The target was a 4Fe-4S ferredoxin-type domain-containing protein: MENIVSEKIDRRKFLAGAGAGSLVLVSLGGCGSSQVRQPGTPHYGMVFDQNKCVGCRDCRIACNETNKLPKGVTRLLLELQDDKIEGKRGYAADRRYVRVSCQQCSDAPCVTVCPTGAAHRDPKTGIVTMYADKCVGCKYCIVACPYNARFINEETKVADNCDFCLHTRLEKGQQPACVEACKYDALVFGDLNDPNSYINKLLAVKDSVRIRPELGTEPSLRYIPIVKQGV

The starting binder was a nanobody (VHH): EVQLVESGGGLVQAGGSLRLSCAASGRTFRTYYMGWFRQAPGKERTFVARINYGSSDIYYADSVKGRFTISRDNAKNTVYLQMNSLKPEDTAIYYCAAVAVLLSEEGWQYWGQGTQVTVSS

Co-folded model of the target and the binder:
């Protein structure tokens, strides 16, 4: 089950970034003070439930529209797994999907390698995002990301990532566009530091996995793997 | 469609009590803060109280601390405001509101129609 999501990482880009040595894991509370969330701030996370996703891609469309992404780039991909389960939801192709995006790492290589501080952890929310005016387009964050989640927005010339819609929605009190757009409740967003939050109650009763947890990046996204019927 | 519907308003003597209810429908609110605001005649709408889904993050305006209690029944998708020791200055239209992410006390996403509370001296 966990190998399904861990295979989505581009080895060539990962090795190039990791080969620079700047991806050595930084432990929380010890060495990388810029990576540590301030006490009392939230720790936002997201859960994607593969069992509920039907592959409609409304989440990607809403993300691209809300965040004004140019053609040819996206903050999230809904990648098809090869493992099919026929007829389960009344569709001819009951395919399995993985929502691949920035993992909002607690120990983020993209922040560590950024020479200008453009890639940073927002001090109020703990969310990894970009100061557009500080980005010089060097692409170090793109090479360093083991999830291939960073890209250059060719209209702004700024390296971009999924920031949970921090500036386009969260600051307006709204949940991320992908969560709002999903009609099947496959996406849950919330504060992982609140033990009584709905996201934590969900994670307490459902088995979930992280993508490449062995890297020590500490992803904030979790995945509820598909349950195959007829096994 | 999303609806927040307040009830329980009315006329009450100073020192009395009222319990307001807000029934939410048309979407899930399991990740939302719910709250109460009020607008006195000729005044701007002001914050009263808020509560998160798990009832672990509760906050009151100074003017109502110790007198008002916000609570939430997630099974009924309903938020309550118990108002005790009411004063004439509590006279206002009380509005229920909801917001998914609370980064400021302003910018709440959903609003009810309001319920009148009048406190006579």
């Amino acid at each position: 089950m966990e190998n399904i999501v861990s295979e989505k990482i581009d080895r060539r880009k990962f090795l190039a970034g990791a080969g620079a040595g700047s991806l050595v894991l930084v432990s929380l509370g010890g060495c990388g003070s810029s990576q540590v969330r301030q006490p009392g701030t939230p720790h936002y996370g997201m859960v994607f439930d593969q069992n509920k996703c039907v592959g409609c891609r409304d989440c990607r469309i809403a993300c691209n529209e809300t965040n004004k992404l140019p053609k040819g780039v996206t903050r999230l991909l809904l990648e098809l797994q090869d493992d099919k389960i026929e007829g389960k939801r009344g569709y001819a192709a009951d395919r399995r999907y993985v929502r691949v995006s920035c993992q909002q790492c607690s120990d983020a290589p993209c922040v560590t390698v950024c020479p200008t501080g453009a890639a940073h952890r927002d001090p109020k929310t703990g969310i990894v995002t970009m100061y557009a005016d500080k980005c010089v387009g060097c692409k170090y964050c793109i090479v360093a990301c083991p999830y291939n989640a960073r890209f250059i927005n060719e209209e702004t010339k700024v390296a971009d990532n999924c920031d949970f819609c921090l500036h386009t929605r969260l600051e307006k009190g709204q949940q991320p566009a992908c969560v709002e757009a999903c009609k099947y409740d496959a996406l849950v967003f919330g504060d992982l530091n609140d033990p009584n939050s709905y996201i934590n109650k969900l994670l307490a009763v459902k088995d979930s996995v992280r993508i490449r947890p062995e890297l020590g990046t500490e992803p904030s996204l979790r995945y509820i793997p598909i349950v195959k019927q007829g096994v | 469609e999303v609806q927040l519907v307040e009830s329980g308003g009315g006329l009450v003597q100073a020192g009395g009590s009222l319990r307001l209810s807000c029934a939410a429908s048309g979407r899930t609110f399991r990740t939302y803060y719910m709250g109460w605001f009020r607008q006195a005649p000729g005044k701007e709408r002001t914050f009263v109280a808020r509560i998160n889904y798990g009832s672990s993050d509760i906050y009151y305006a100074d003017s109502v601390k110790g007198r008002f209690t916000i609570s939430r029944d997630n099974a009924k998708n309903t938020v309550y405001l118990q108002m005790n020791s009411l004063k004439p200055e509590d006279t206002a239209i009380y509005y229920c509101a909801a917001v998914a992410v609370l980064l400021s006390e302003e910018g709440w996403q959903y609003w009810g129609q309001g319920t009148q509370v009048t406190v006579s001296s």

Residues are numbered sequentially along each chain, not by an antibody scheme. Structures and outcomes alike came from a model's predictions of the interface, and none was measured.

The site included a target helix carrying Leu170 to Lys172 and the loop after it, Gly173 to Gln175. The nanobody's CDR3 lay along this stretch, with Ala100 and Val101 making backbone hydrogen bonds to target Gly173. In CDR1, Arg27 and Arg30 formed salt bridges with target Glu180 and Asp185, respectively. CDR2 met the target's Asp194, Asn196 and Tyr198.

Trial 1 made the binder changes Tyr53→Trp + Ser56→Asp + Val99→Leu. Tyr53 had rested on target Tyr198, Ser56 had hydrogen-bonded to target Asp194, and Val99 had sat against target Gly173. The variant ranked far lower than the start, and the model could not place it reliably. Asp56 may have repelled the target's aspartate, or the longer leucine may have crowded the loop.

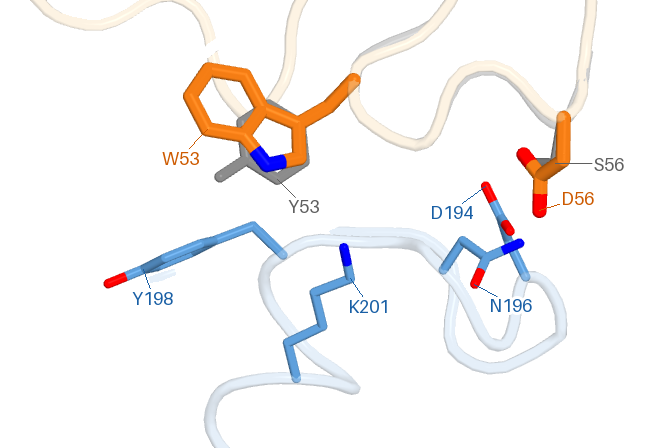
Ser56→Asp and Tyr53→Trp are overlaid on the earlier pose, with old side chains in gray, new ones in orange, and target Asp194, Asn196, Tyr198 and Lys201 in blue. Throughout, dashed lines are the polar contacts of just the one model drawn; the text goes by what most predictions agree on, which may be fewer bonds.

Trial 2, also made from the start, combined Tyr53→Trp + Val99→Arg + Leu103→Ile. Tyr53 and Val99 had the contacts just described, while Leu103 had lain against target Thr125, Leu170 and Glu171. Predicted affinity fell sharply. No dependable structure emerged to explain why, although both trials so far had enlarged binder positions 53 and 99.

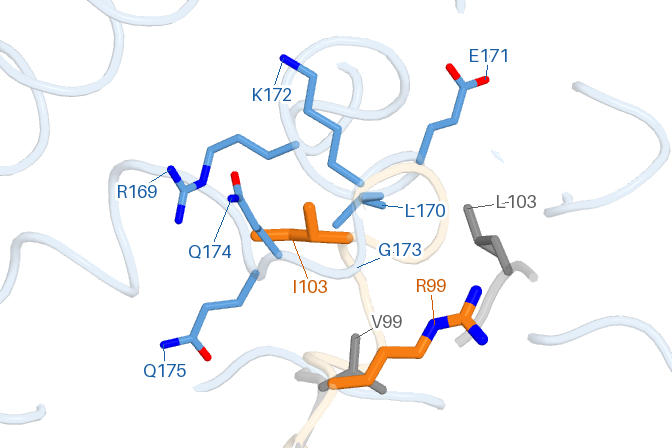
Leu103→Ile and Val99→Arg are overlaid on the earlier pose beside target Arg169 through Gln175.

Trial 3 tried Val99→Ala + Leu103→Ile + Gln109→Ala. Val99 had contacted target Gly173, Leu103 the neighboring helix, and Gln109 had only grazed target Gly173 and Gln174. This variant ranked far higher and became the best design so far.

The binder shifted, leaving Ala99 almost clear of target Gly173 and settling Ala109 against Gly173 and Gln174. Ile103 kept the leucine's contacts and added packing on target Lys124, while binder Arg27 moved its salt bridge from target Glu180 to Asp185. Smaller side chains plausibly let CDR3 fit the loop better, but no single change could be credited.

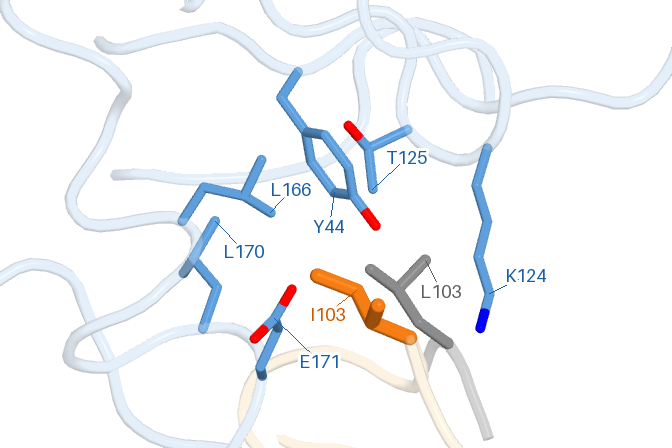
Leu103→Ile is shown among target Tyr44, Lys124, Thr125, Leu170 and Glu171, with the old binder overlaid on the new pose.

Trial 4 applied Ala99→Leu + Ile103→Leu + Glu105→Pro to that design. Ala99 had brushed target Gly173, Ile103 had packed on target Lys124, Thr125, Leu170 and Glu171, and Glu105 had no lasting partner. By the model, the variant was much less likely to bind. Its placement was uncertain. Bulk at position 99 was again a suspect, as was proline's restriction of the CDR3 backbone.

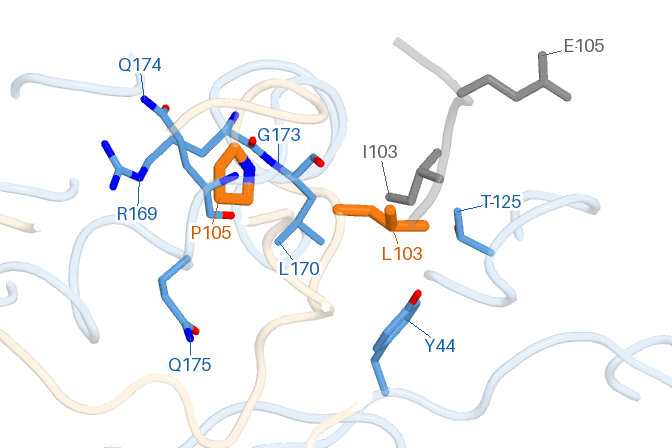
Ile103→Leu and Glu105→Pro are overlaid on the earlier pose near target Tyr44, Thr125, Leu170 and Gly173.

Trial 5 tested Tyr53→Trp alone, where the tyrosine now lay against target Tyr198 and Lys201. The ranking was essentially unchanged, and the change was not kept. Tryptophan retained both contacts and added target Ser197, so extra contact did not guarantee a gain. This also suggested that other changes drove the losses in trials 1 and 2, though those had a different parent.

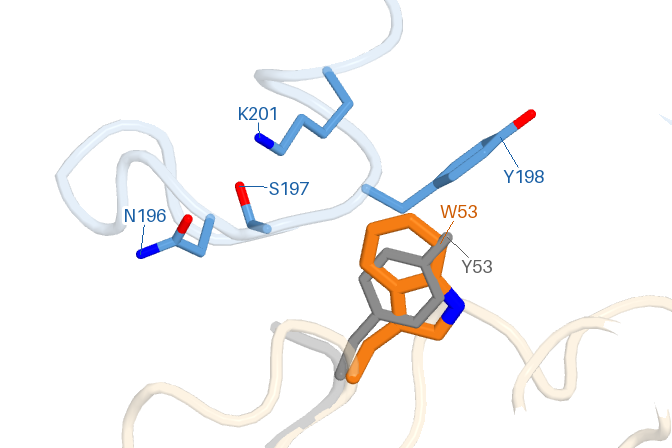
Tyr53→Trp is shown with target Asn196, Ser197, Tyr198 and Lys201.

Trial 6 introduced Tyr53→Phe + Tyr59→Trp + Ala99→Ile. Tyr53 had touched target Tyr198 and Lys201, Tyr59 had no consistent contact, and Ala99 had skimmed target Gly173. The predicted effect was strongly negative. Phe53 kept the ring's contacts and Trp59 found no partner, but Ile99 pressed on target Gly173, which lost its backbone hydrogen bond with binder Gly107. A larger residue at 99 may therefore have held the two backbones apart.

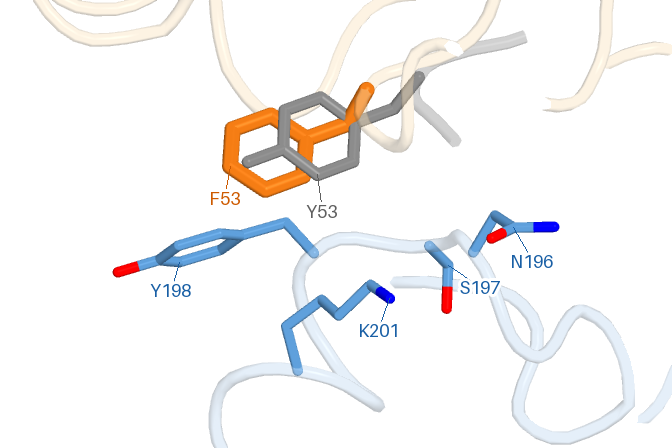
Tyr53→Phe is shown beside target Asn196, Ser197, Tyr198 and Lys201.

Trial 7 made the change Glu105→Gln, at a CDR3 position with no persistent target contact. Predicted affinity stayed about level, and Glu105 was retained. Glutamine found no partner either, suggesting that the negative charge mattered little here.

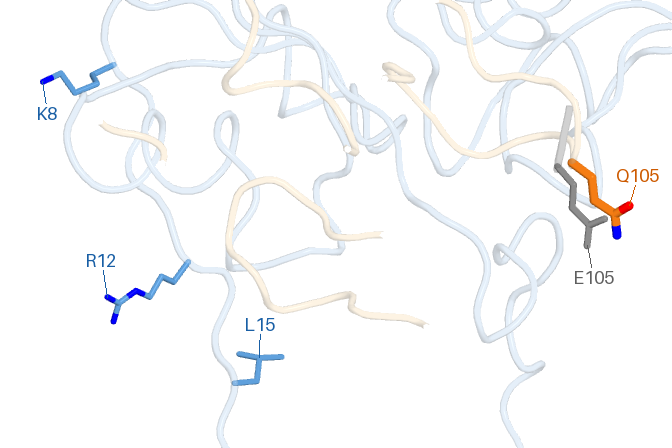
Glu105→Gln is shown with target Lys8, Arg12 and Leu15.

Trial 8 combined Ser56→Ala + Ala100→Tyr + Ala109→Ser. Ser56 had touched target Asn196, and the two alanines had lain along target Gly173 to Gln175. The variant ranked lower. Tyr100 preserved the backbone bond and packing, Ser109 hydrogen-bonded to the backbone of target Lys172, and Ala56 scarcely reached Asn196. The binder moved, however, and its Thr31 lost target Gln175 and Tyr198. Making room for tyrosine may have cost contacts elsewhere.

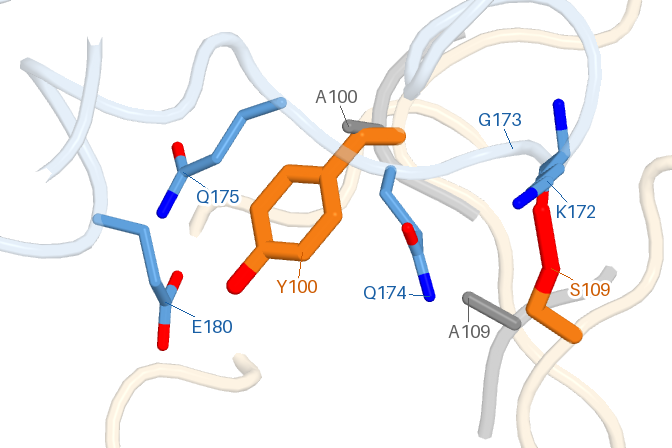
Ala100→Tyr and Ala109→Ser are shown with target Lys172 through Gln175 and Glu180.

Trial 9 tested Gly107→Ala, where the glycine had a backbone hydrogen bond with target Gly173. The predicted effect was roughly neutral, so glycine stayed. Alanine gave up that bond and leaned on target Lys172, perhaps an even exchange.

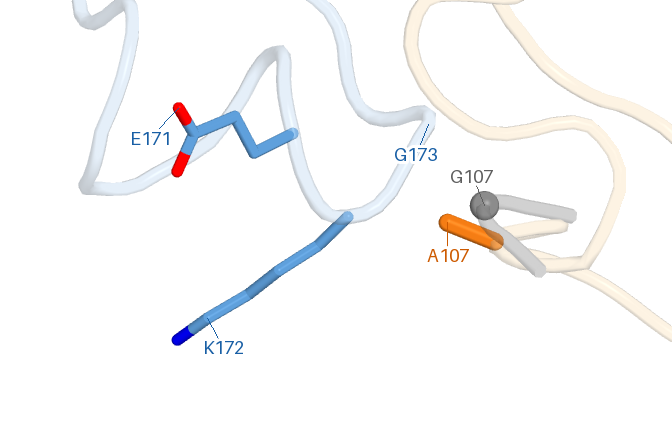
Gly107→Ala is shown beside target Glu171, Lys172 and Gly173.

Trial 10 tried Val101→Ile + Glu105→Asp + Ala109→Tyr. Val101 had nestled against target Tyr44 and Leu170, Ala109 against target Gly173 and Gln174, and Glu105 had been free. The set was predicted to destabilize the complex greatly. Ile101 kept the same partners, Asp105 remained free, and Tyr109 added target Lys172. These contacts did not explain the loss, although crowding at 101 or 109 was possible.

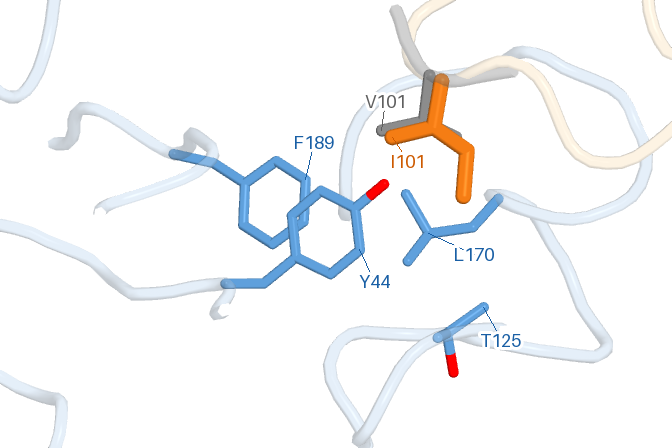
Val101→Ile is shown among target Tyr44, Thr125, Leu170 and Phe189.

Trial 11 introduced Gly54→Asn + Ala100→Lys + Ile103→Val. Gly54 had grazed target Asn196, Ala100 had lain along the Gly173 loop, and Ile103 had bridged target Lys124 and the helix. Predicted affinity fell. Asn54 and Lys100 kept the old contacts, while Val103 lost target Lys124 and gained target Tyr44. The pose shifted, breaking the salt bridge from binder Arg27 to target Asp185, which may have contributed to the fall.

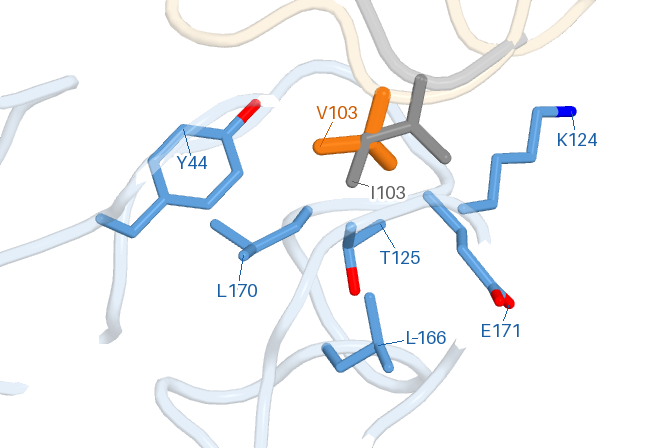
Ile103→Val is shown with target Tyr44, Lys124, Thr125, Leu170 and Glu171.

Trial 12 made Arg27→Gly + Ser56→Asn + Glu106→Met. Arg27 had held target Asp185 and the backbone of Cys182, Ser56 had touched target Asn196, and Glu106 had no regular partner. The model judged this variant less likely to bind. Gly27 made neither of the arginine's contacts. In a shifted pose, binder Arg30 took over the salt bridge and Asn56 hydrogen-bonded to target Asp194, but these gains apparently did not compensate.

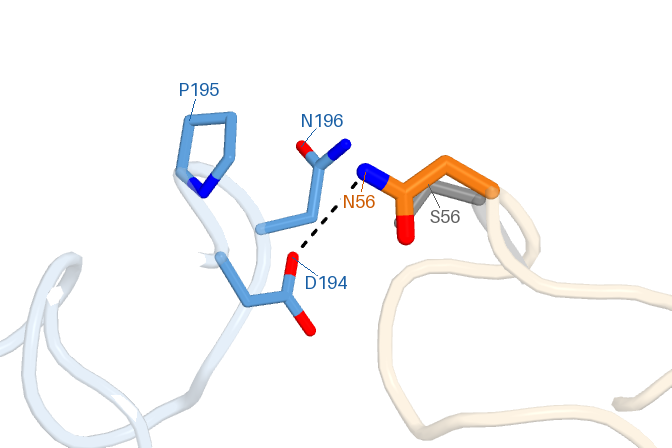
Ser56→Asn is shown beside target Asp194, Pro195 and Asn196.

Trial 13 combined Arg27→Glu + Glu106→Leu + Gly107→Asp. Arg27 had paired with target Asp185, Glu106 had been free, and Gly107 had bonded to the backbone of target Gly173. The design ranked much lower. Glu27 and Leu106 made no stable contact, and Asp107 only brushed target Glu171 to Gly173. Both new acids probably suited their surroundings poorly, one near target Glu180 and Asp185, the other near Glu171.

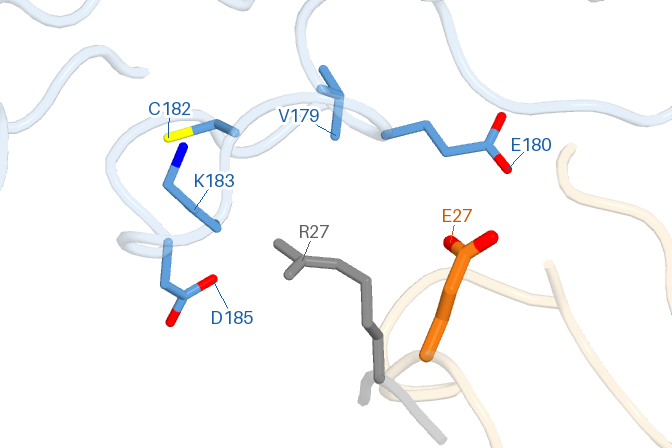
Arg27→Glu is shown with target Glu180, Cys182, Lys183 and Asp185.

Trial 14 tested Tyr53→Leu, still on the design from trial 3, replacing the ring that had rested on target Tyr198 and Lys201. Predicted affinity rose, making this the best design so far. Leu53 packed on target Asn196 and Ser197 instead. The binder shifted, its Ala109 gaining a backbone hydrogen bond with target Lys172 while its Asn52 lost a hydrogen bond to target Asp194. Since tryptophan had been neutral, a smaller aliphatic side chain may have allowed a seating that the aromatic rings did not.

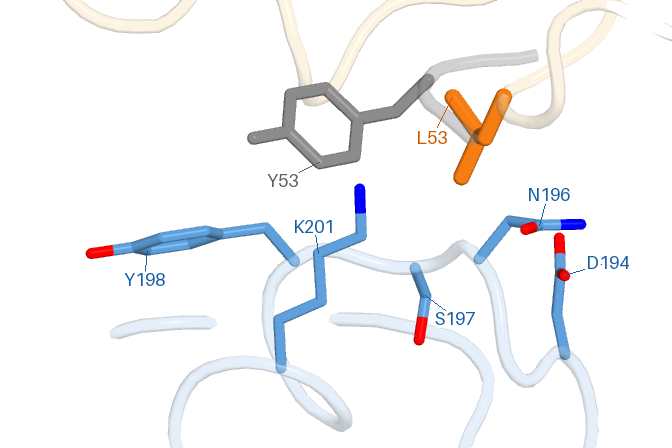
Tyr53→Leu is shown with target Asp194, Asn196, Ser197, Tyr198 and Lys201.

Trial 15 applied Thr31→Ser + Glu106→Asp + Gly107→Asn to the Leu53 design. Thr31 had touched target Tyr198, Glu106 had been free, and Gly107 had its backbone bond with target Gly173. The changes were predicted to stabilize the complex, and all three were carried forward.

Asn107 kept that bond, added one to the backbone of target Leu170, and packed along Glu171 to Gly173. Ser31 made only glancing contacts, Asp106 stayed free, and binder Ala109 lost its bond to target Lys172. Asn107 was the likeliest contributor, though it was never tested alone. Its neutral amide can donate a hydrogen bond, which the side chains of alanine and charged aspartate cannot.

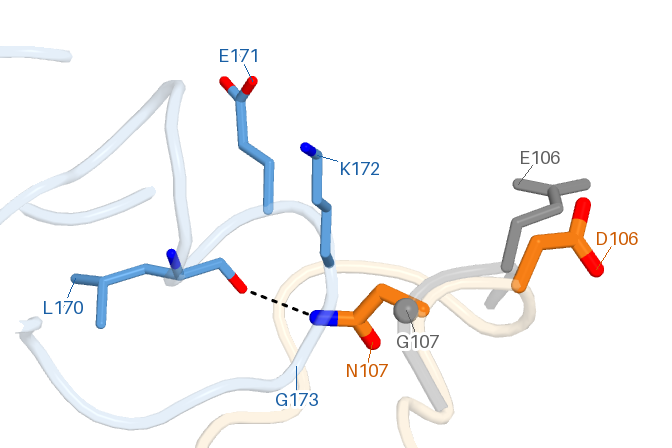
Gly107→Asn and Glu106→Asp are shown with target Leu170 through Gly173.

Trial 16 tried Gly54→Tyr + Ala100→Thr + Ala109→Lys. Gly54 had skimmed target Asn196, and both alanines had sat against the target's Gly173 loop. Predicted affinity dropped steeply, and the model found no reliable arrangement for the complex. All three changes enlarged small residues near the target, so crowding was a reasonable guess.

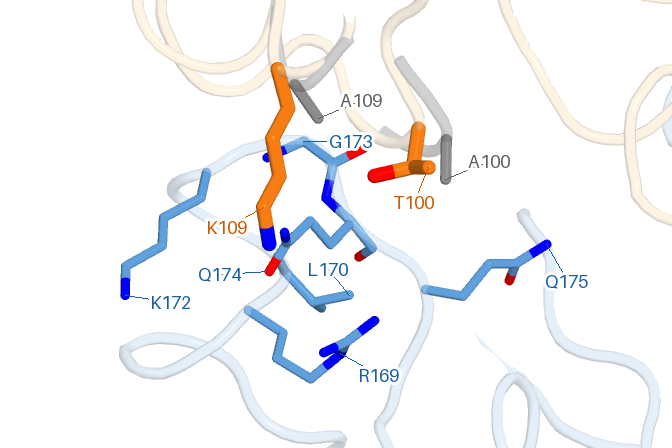
Ala100→Thr and Ala109→Lys are overlaid on the earlier pose near target Arg169, Leu170 and Lys172 through Gln175.

The best design overall came from trial 15: EVQLVESGGGLVQAGGSLRLSCAASGRTFRSYYMGWFRQAPGKERTFVARINLGSSDIYYADSVKGRFTISRDNAKNTVYLQMNSLKPEDTAIYYCAAAAVLISEDNWAYWGQGTQVTVSS

It carried Thr31→Ser + Tyr53→Leu + Val99→Ala + Leu103→Ile + Glu106→Asp + Gly107→Asn + Gln109→Ala. It ranked far higher than the start, and its interface was predicted with confidence.

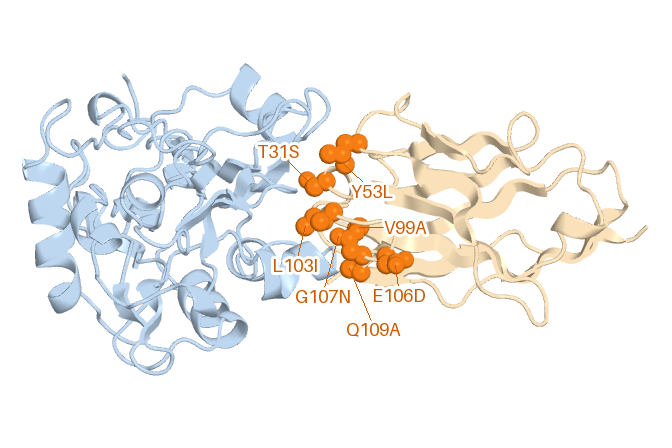
The whole final complex is shown with the target in pale blue, the binder in pale orange, and side chains that differ from the start as orange spheres.

The predictions favored a binder whose CDR3 fitted closely around target Gly173, with backbone hydrogen bonds from positions 100 and 107. The preferred combination had alanines at 99, 100 and 109, hydrophobic Val101 against target Tyr44, Ile103 against target Thr125, Leu170 and Glu171, and a neutral hydrogen-bond donor, asparagine, at 107. Outside CDR3, they favored arginine at 27 facing target Asp185 and leucine at 53 against target Asn196 and Ser197, with binder Arg30 resting on target Tyr198.

They disfavored variants with larger side chains at binder positions 99, 100 or 109, without Arg27, or with acids at 27 and 107, although each of these lessons came from combined changes. A larger ring at 53 or removal of the charge at 105 brought no predicted gain.